# Mutations in a minibinder against a STAS/SEC14 domain-containing protein

A tyrosine, projecting from a helix into a ring of binder side chains, is the landmark of the site examined here. It belongs to the target, a STAS/SEC14 domain-containing protein from Desulfobulbales, whose sequence below may represent a single domain. All complexes described are computational models, and every outcome is a prediction drawn from them, not a measurement.

Target sequence: MDVRFDIDKEHKIITGVVSGALHRDVLLNMLAQLRIISSNNTGYNLLFDLRQTSLKSSQMHMYQVIDVLSSIVDLKEQLGDKIAHVAPDSEDRVEHALKIGALANIRGLNYEVFTDRDLAWKWLRE

Starting binder: DDDDSDERDRRRRIKRAAIEAMFDIALELRRRVPKDDRELLKEIYELLKELKEAYRSKDASTDDVEKAAARVFDIFDQMQ

Predicted structure:
Amino acid sequence: MDVRFDIDKEHKIITGVVSGALHRDVLLNMLAQLRIISSNNTGYNLLFDLRQTSLKSSQMHMYQVIDVLSSIVDLKEQLGDKIAHVAPDSEDRVEHALKIGALANIRGLNYEVFTDRDLAWKWLRE
Amino acid sequence: DDDDSDERDRRRRIKRAAIEAMFDIALELRRRVPKDDRELLKEIYELLKELKEAYRSKDASTDDVEKAAARVFDIFDQMQ
Repeated sequence: MDVRFDIDKEHKIITGVVSGALHRDVLLNMLAQLRIISSNNTGYNLLFDLRQTSLKSSQMHMYQVIDVLSSIVDLKEQLGDKIAHVAPDSEDRVEHALKIGALANIRGLNYEVFTDRDLAWKWLRE
Repeated sequence: DDDDSDERDRRRRIKRAAIEAMFDIALELRRRVPKDDRELLKEIYELLKELKEAYRSKDASTDDVEKAAARVFDIFDQMQ
């Protein structure tokens, strides 16, 4: 499982590129790194690129997602107004991502799901 | 931006996905709750009933969705 961050200072976007099997503890570790990065680059919009990840539903059931979302909410004051989630382009992964996005919006996050990274990038710059 | 039909459709899809996500969580809560905790089991049963009705109504209000979410998160917190 790999996470890489890229910081675009021109457009004020932090991109997290994740690869490998998704599970709760890996995502919480990624968010711990994001806390540090976003404290040094405050007010940046956020792009999660998850297109190179795999998912078994038992590993990231909505029950496990609650803690991950709470960690993002805890960072809200350091982040910009928009969070883009780029999911792999399959029915399974899009359905799963839409549930995450819906829960995120209930928690007060402006969170949008895409399968096209260029469209996500455009939305973050709007 | 404003009240165009695309934004209304998006808001409806978000509410429906939220209800589905909360239903998934509530089912898992039911699986995990101790079988002898009758009050919590009853609370989860009532939550599942409410979520099922909200899913079928198509007109669930934002308040209804937020109220259900608060109950889901409260039960989740109790079980940690």

The 80-residue binder meets the target through helices 1 and 3. The landmark, Tyr63, lies beside Met62 and Ile66, and the site continues along a target helix bearing Leu98, Lys99, Leu103 and Ile106. Each trial mutates the parent sequence, meaning the best design so far, and is compared with it.

## 1. I25L

Ile25, in binder helix 1, packs against the target's Met62, Tyr63, Ile66 and Leu103. Exchanging it for leucine is predicted to destabilize the complex severely, and the parent sequence stands.

Leu25 keeps these partners except Leu103. The binder's Ala21 also loses target Met62, while its Glu28 gains hydrogen bonds to the backbone of Met62 and Tyr63. Since the two isomers differ in where they branch, this hydrophobic patch probably selects for shape.

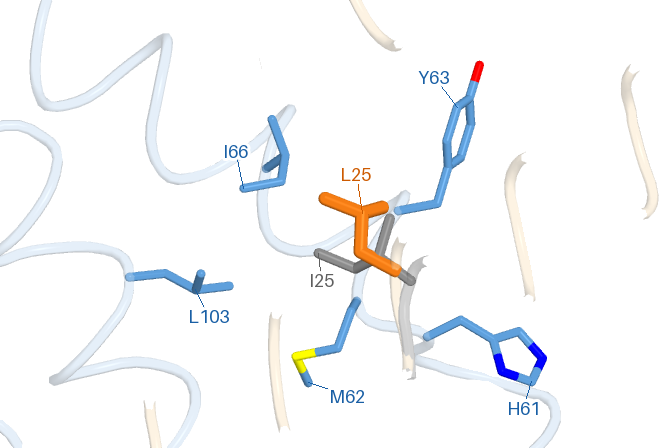
I25L, with the old side chain in gray, the new in orange, and target residues His61, Met62, Tyr63, Ile66 and Leu103 in blue. The close-ups each come from a single predicted structure, whose polar contacts are dashed; the discussion ignores those that don't recur across predictions.

## 2. L29E

One turn further along helix 1, Leu29 rests on the target's Tyr63. Glutamate here is predicted to be highly damaging and is not kept.

The variant cannot be placed on the target with confidence, so its contacts are unknown. A carboxylate is likely a poor substitute for a nonpolar side chain against the aromatic ring.

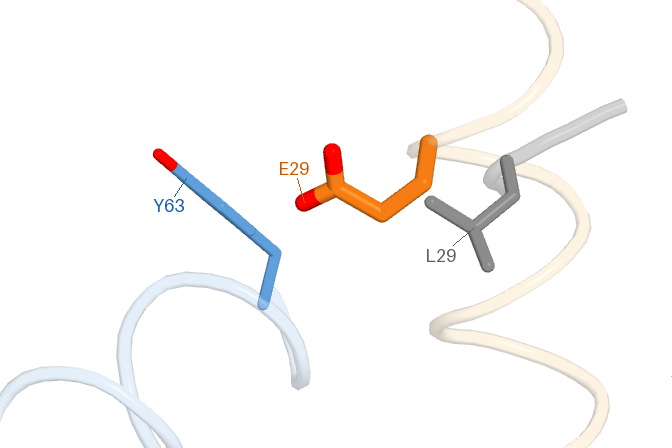
L29E beside the target's Tyr63.

## 3. F76Y

Phe76, in binder helix 3, lies against Tyr63 and Ile66 of the target. With tyrosine in its place, the design is predicted to bind better, and F76Y enters the parent sequence.

Tyr76 preserves the packing and adds a hydrogen bond to target Asp67. Elsewhere, the binder's Ile14 and Ala18 gain contact with target Asn105 and Ala102, respectively, while its Ala69 loosens from Ile106. The hydroxyl plausibly helps by reaching a polar partner at the edge of the hydrophobic patch.

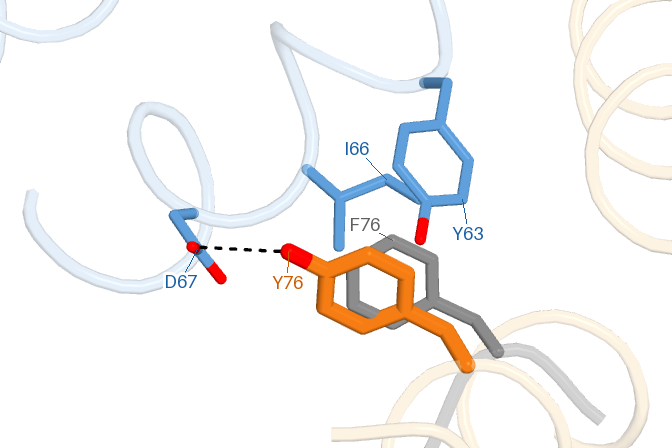
F76Y with target residues Tyr63, Ile66 and Asp67.

## 4. F73V

This mutation puts valine in place of Phe73, a helix 3 residue touching the target's Ile66 and Arg107. The variant is predicted to bind worse and is set aside.

Val73 retains only Arg107. Contacts along binder helix 1 also shift, toward target Leu98 and Lys99 and away from Ala102 and Asn105. Valine may be too small to fill the space the ring leaves.

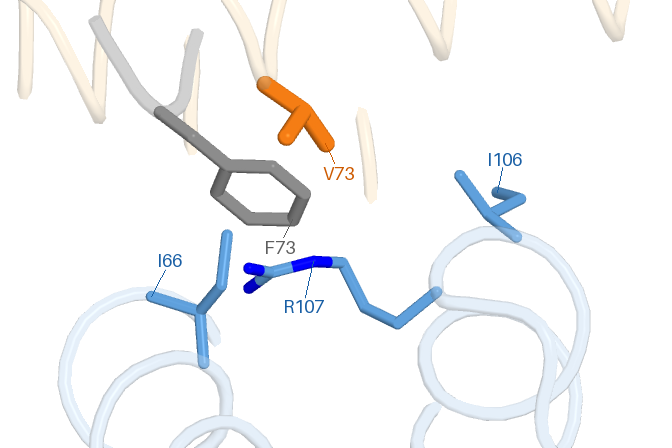
F73V with target residues Ile66, Ile106 and Arg107.

## 5. A18W and E20D

In binder helix 1, Ala18 packs against target Ala102 and Ile106, and Glu20 sits near the like charge of target Glu95. Together, the mutations are predicted to destabilize the complex greatly, so neither is carried forward.

Trp18 keeps the alanine's partners, and Asp20 touches target Lys99. The binder's Arg10 loses its salt bridge to target Glu112, and packing around Asn105 and Ile106 rearranges. A bulky indole could be wedging the helices apart, but the pairing prevents assigning the loss to either mutation.

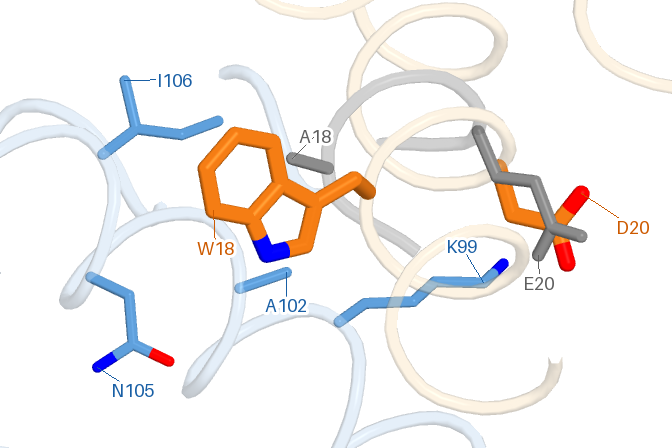
A18W and E20D with target residues Lys99, Ala102, Asn105 and Ile106.

## 6. D9E

Asp9, early in binder helix 1, has no lasting contact with the target. Lengthening it to glutamate is predicted to be tolerated without benefit, leaving the parent sequence unchanged.

Glu9 also stays clear of the target and carries the same charge, which probably explains the indifference.

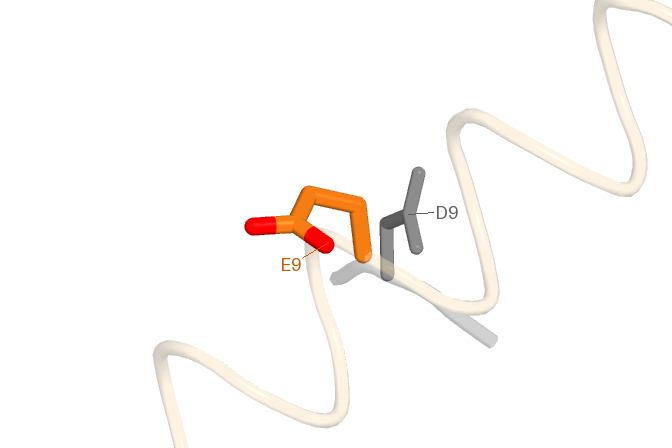
D9E, with no target residue near enough to be shown.

## 7. A17N

Ala17, in binder helix 1, only grazes the target's Leu98, Lys99 and Ala102. Asparagine at this position is predicted to be advantageous and joins F76Y in the parent sequence.

Asn17 packs against Leu98. Its greater reach may close a small gap, although no new hydrogen bond to the target appears and the contacts explain the gain only in part.

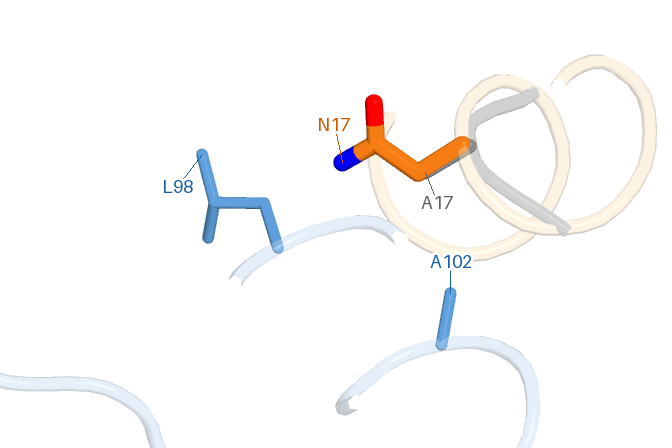
A17N with target residues Leu98 and Ala102.

## 8. Y55D and A69L

Tyr55, in binder helix 2, makes no steady target contact, while Ala69 in helix 3 just brushes target Ile106. The pair of mutations is predicted to stabilize the complex, and both pass into the parent sequence.

Asp55 remains off the interface, whereas the binder's new Leu69 packs against target Leu103, Ile106 and Arg107. The binder also gains a hydrogen bond from Arg10 to Asn105 and packing of Glu66 on Ile106. Better filling of a hydrophobic space is a plausible cause, though neither mutation is tested alone.

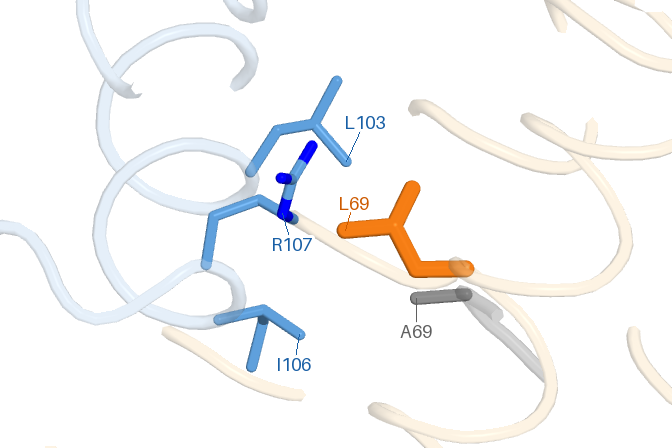
A69L with target residues Leu103, Ile106 and Arg107.

## 9. R38K and K52R

Arg38 and Lys52 belong to binder helix 2, and neither holds a contact with the target. The double mutant is predicted to bind about as well as the parent sequence, which is retained.

The replacements likewise stay off the interface and conserve positive charge, so the target presumably encounters much the same surface.

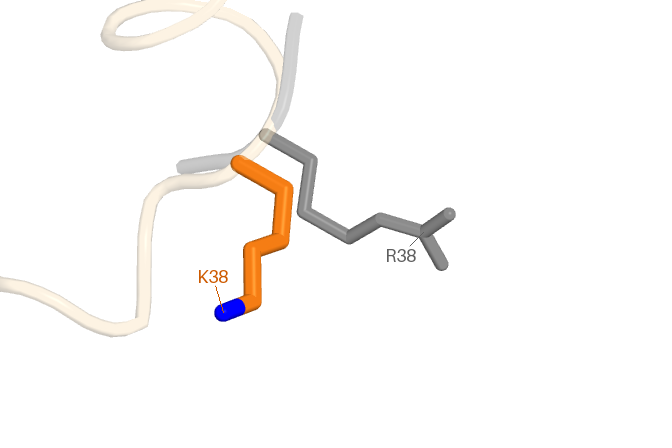
R38K, with no target residue within drawing distance.

## 10. S61P and E66K

The binder's Ser61 lies in a loop without steady target contact, and its Glu66, in helix 3, packs against target Ile106. The combined effect is predicted to be neutral, and neither mutation is adopted.

Pro61 makes no lasting contact, and Lys66 still touches Ile106. The binder's Asn17 loses target Leu98 at no evident net cost, suggesting that this contact is not essential.

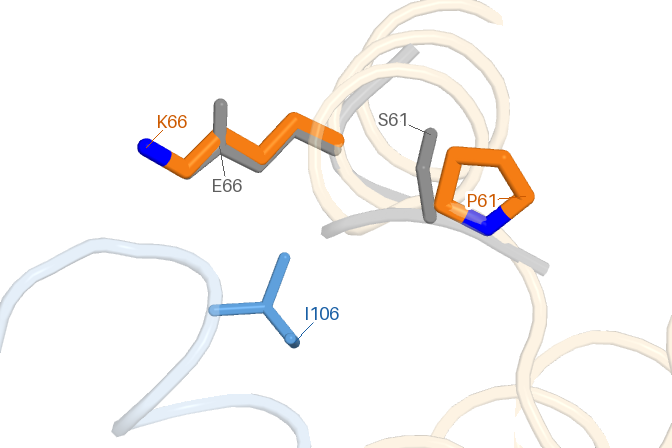
S61P and E66K, shown with the target's Ile106.

## 11. E66K

Here the charge reversal at the binder's Glu66, which rests on target Ile106, is made alone. Predicted binding is essentially unchanged, as is the parent sequence.

Lys66 maintains the packing. The contact probably uses the aliphatic stem common to both side chains, making the terminal charge unimportant.

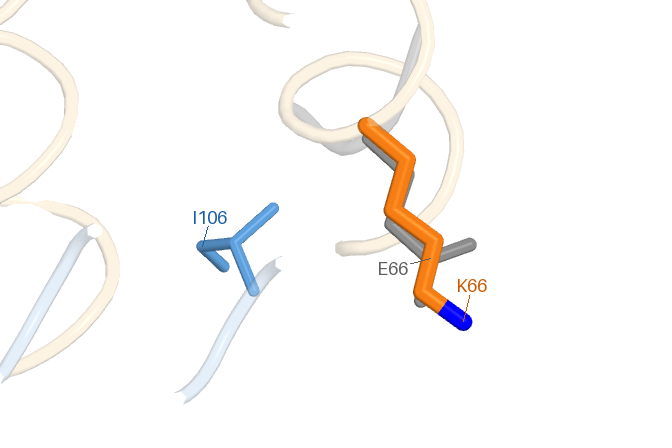
E66K next to the target's Ile106.

## 12. K42A and F73I

Lys42, in binder helix 2, has no steady target partner, while Phe73 now packs against the target's Ile66, Leu69 and Arg107. The two mutations are predicted to be tolerated, but bring no gain and are dropped.

Ala42 stays off the interface, Ile73 keeps only Arg107, and the binder's Arg32 gains target His61. Valine also kept only Arg107 yet fared worse, so the contacts do not explain the difference. Isoleucine's extra carbon may matter, as may the altered parent sequence.

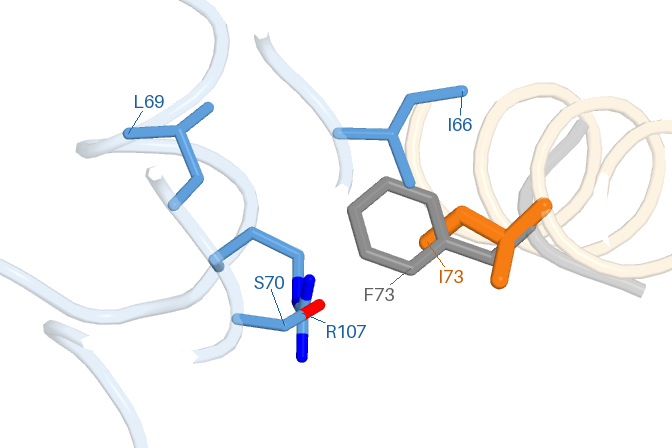
F73I with target residues Ile66, Leu69, Ser70 and Arg107.

## 13. Y45D

Tyr45 is another residue of binder helix 2 without a persistent target contact. Aspartate is predicted to make little difference to binding, and the parent sequence remains.

Asp45 does not engage the target either, which is probably why so large a chemical change passes unnoticed.

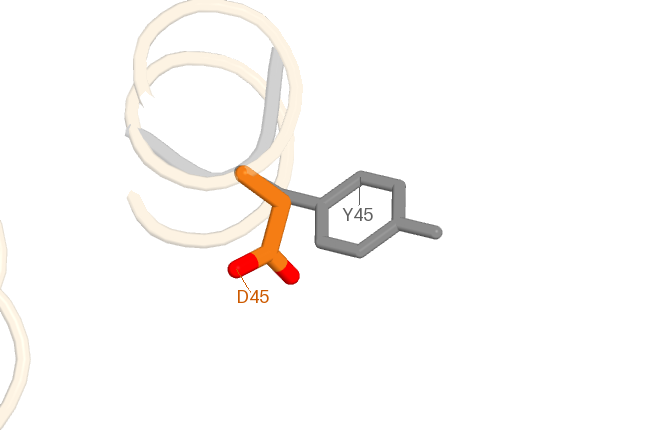
Y45D, with no target residue close enough to appear.

## 14. E20A

This mutation removes the charge of Glu20, in binder helix 1, from the vicinity of target Glu95. The variant is predicted to bind neither better nor worse and is not kept.

Ala20 makes only glancing contact with target Lys99. Any repulsion between the glutamates therefore seems weak, or its relief is offset by another loss.

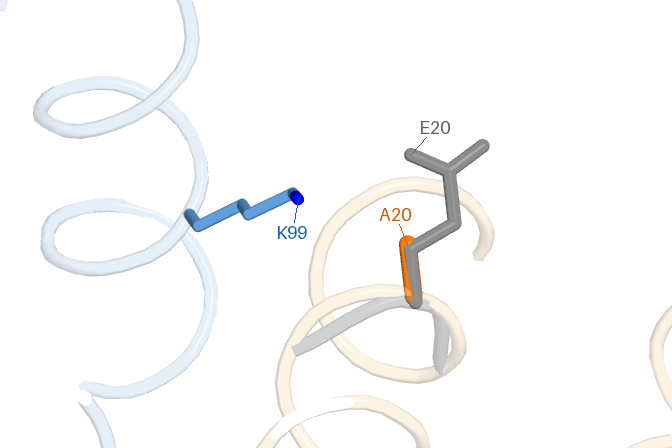
E20A beside the target's Lys99.

## 15. D6A and F73I

The binder's Asp6, in helix 1, lacks steady target contact, while its Phe73 touches target Ile66, Leu69 and Arg107. This combination is predicted to leave the stability of the complex much as it was, so the parent sequence holds.

Ala6 finds no partner, and Ile73 again keeps only Arg107. The repeated result suggests that an aromatic ring is dispensable here if enough hydrophobic bulk remains.

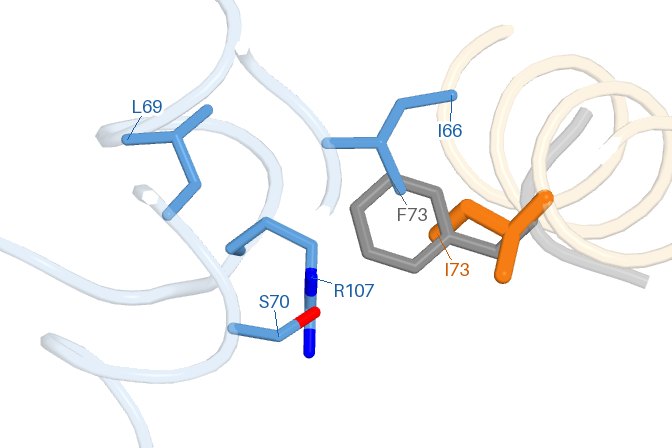
F73I among the target's Ile66, Leu69, Ser70 and Arg107.

## 16. A21E

Ala21, in binder helix 1, packs against the target's Lys99 and Leu103. Glutamate is predicted to be severely damaging and is discarded.

No reliable bound arrangement emerges for the variant. Although Lys99 offers an opposite charge, the likely problem is that a larger, charged side chain is forced into a tight, partly hydrophobic space.

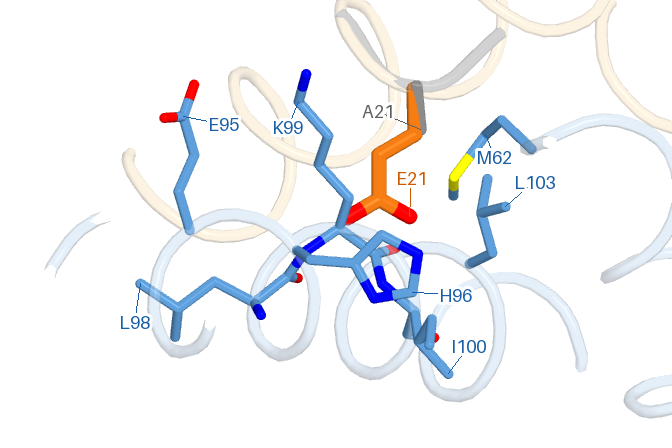
A21E overlaid on the pose of the parent sequence, with surrounding target residues including Met62, Leu98, Lys99 and Leu103.

## 17. I14L and E28T

Both positions lie in binder helix 1. Ile14 packs against target Ala102, Asn105 and Ile106, while Glu28 touches His61, Met62 and Tyr63 and hydrogen bonds to the backbone of the latter two. The double mutant is predicted to bind worse, and the parent sequence is kept.

Leu14 has the same partners as isoleucine, but Thr28 retains only packing on Tyr63. The lost hydrogen bonds may account for the decline, though a poorer fit of leucine cannot be excluded.

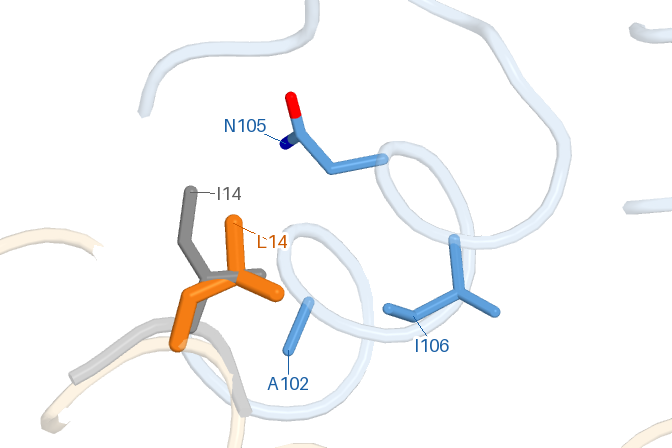
I14L with target residues Ala102, Asn105 and Ile106.

## The final design and what the target favors

The best design is the one from trial 8, carrying A17N, Y55D, A69L and F76Y. It is predicted to bind far better than the starting binder, and its interface is modeled with confidence.

Final binder: DDDDSDERDRRRRIKRNAIEAMFDIALELRRRVPKDDRELLKEIYELLKELKEADRSKDASTDDVEKALARVFDIYDQMQ

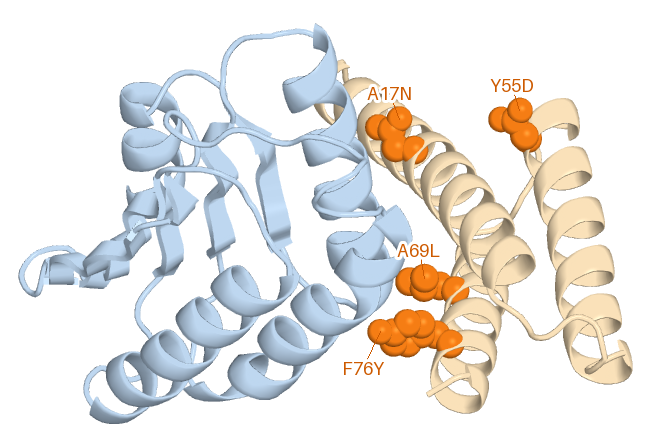
The whole final complex, with the target in pale blue, the binder in pale orange and side chains that differ from the start as orange spheres.

Around the target's Met62, Tyr63 and Ile66, the predictions favor closely fitted nonpolar side chains: isoleucine at binder position 25, leucine at 29, and tyrosine at 76, whose hydroxyl reaches target Asp67. Position 73 accepts phenylalanine or, apparently, isoleucine. Along the target helix from Leu98 to Arg107, they favor alanine at binder position 21 and asparagine at 17 and, on the evidence of paired mutations only, alanine at 18 and leucine at 69.

Polar contacts border this core in the model. The binder's Arg10 pairs with target Glu112, its Asp24 with Lys99, and its Glu28 with the backbone of Met62 and Tyr63, although none is tested in isolation. Binder positions 20 and 66 and the tested sites away from the interface appear permissive. The predictions argue most strongly against glutamate at 21 or 29, leucine at 25, and the combination of tryptophan at 18 with aspartate at 20. They also disfavor valine at 73 and the pairing of leucine at 14 with threonine at 28.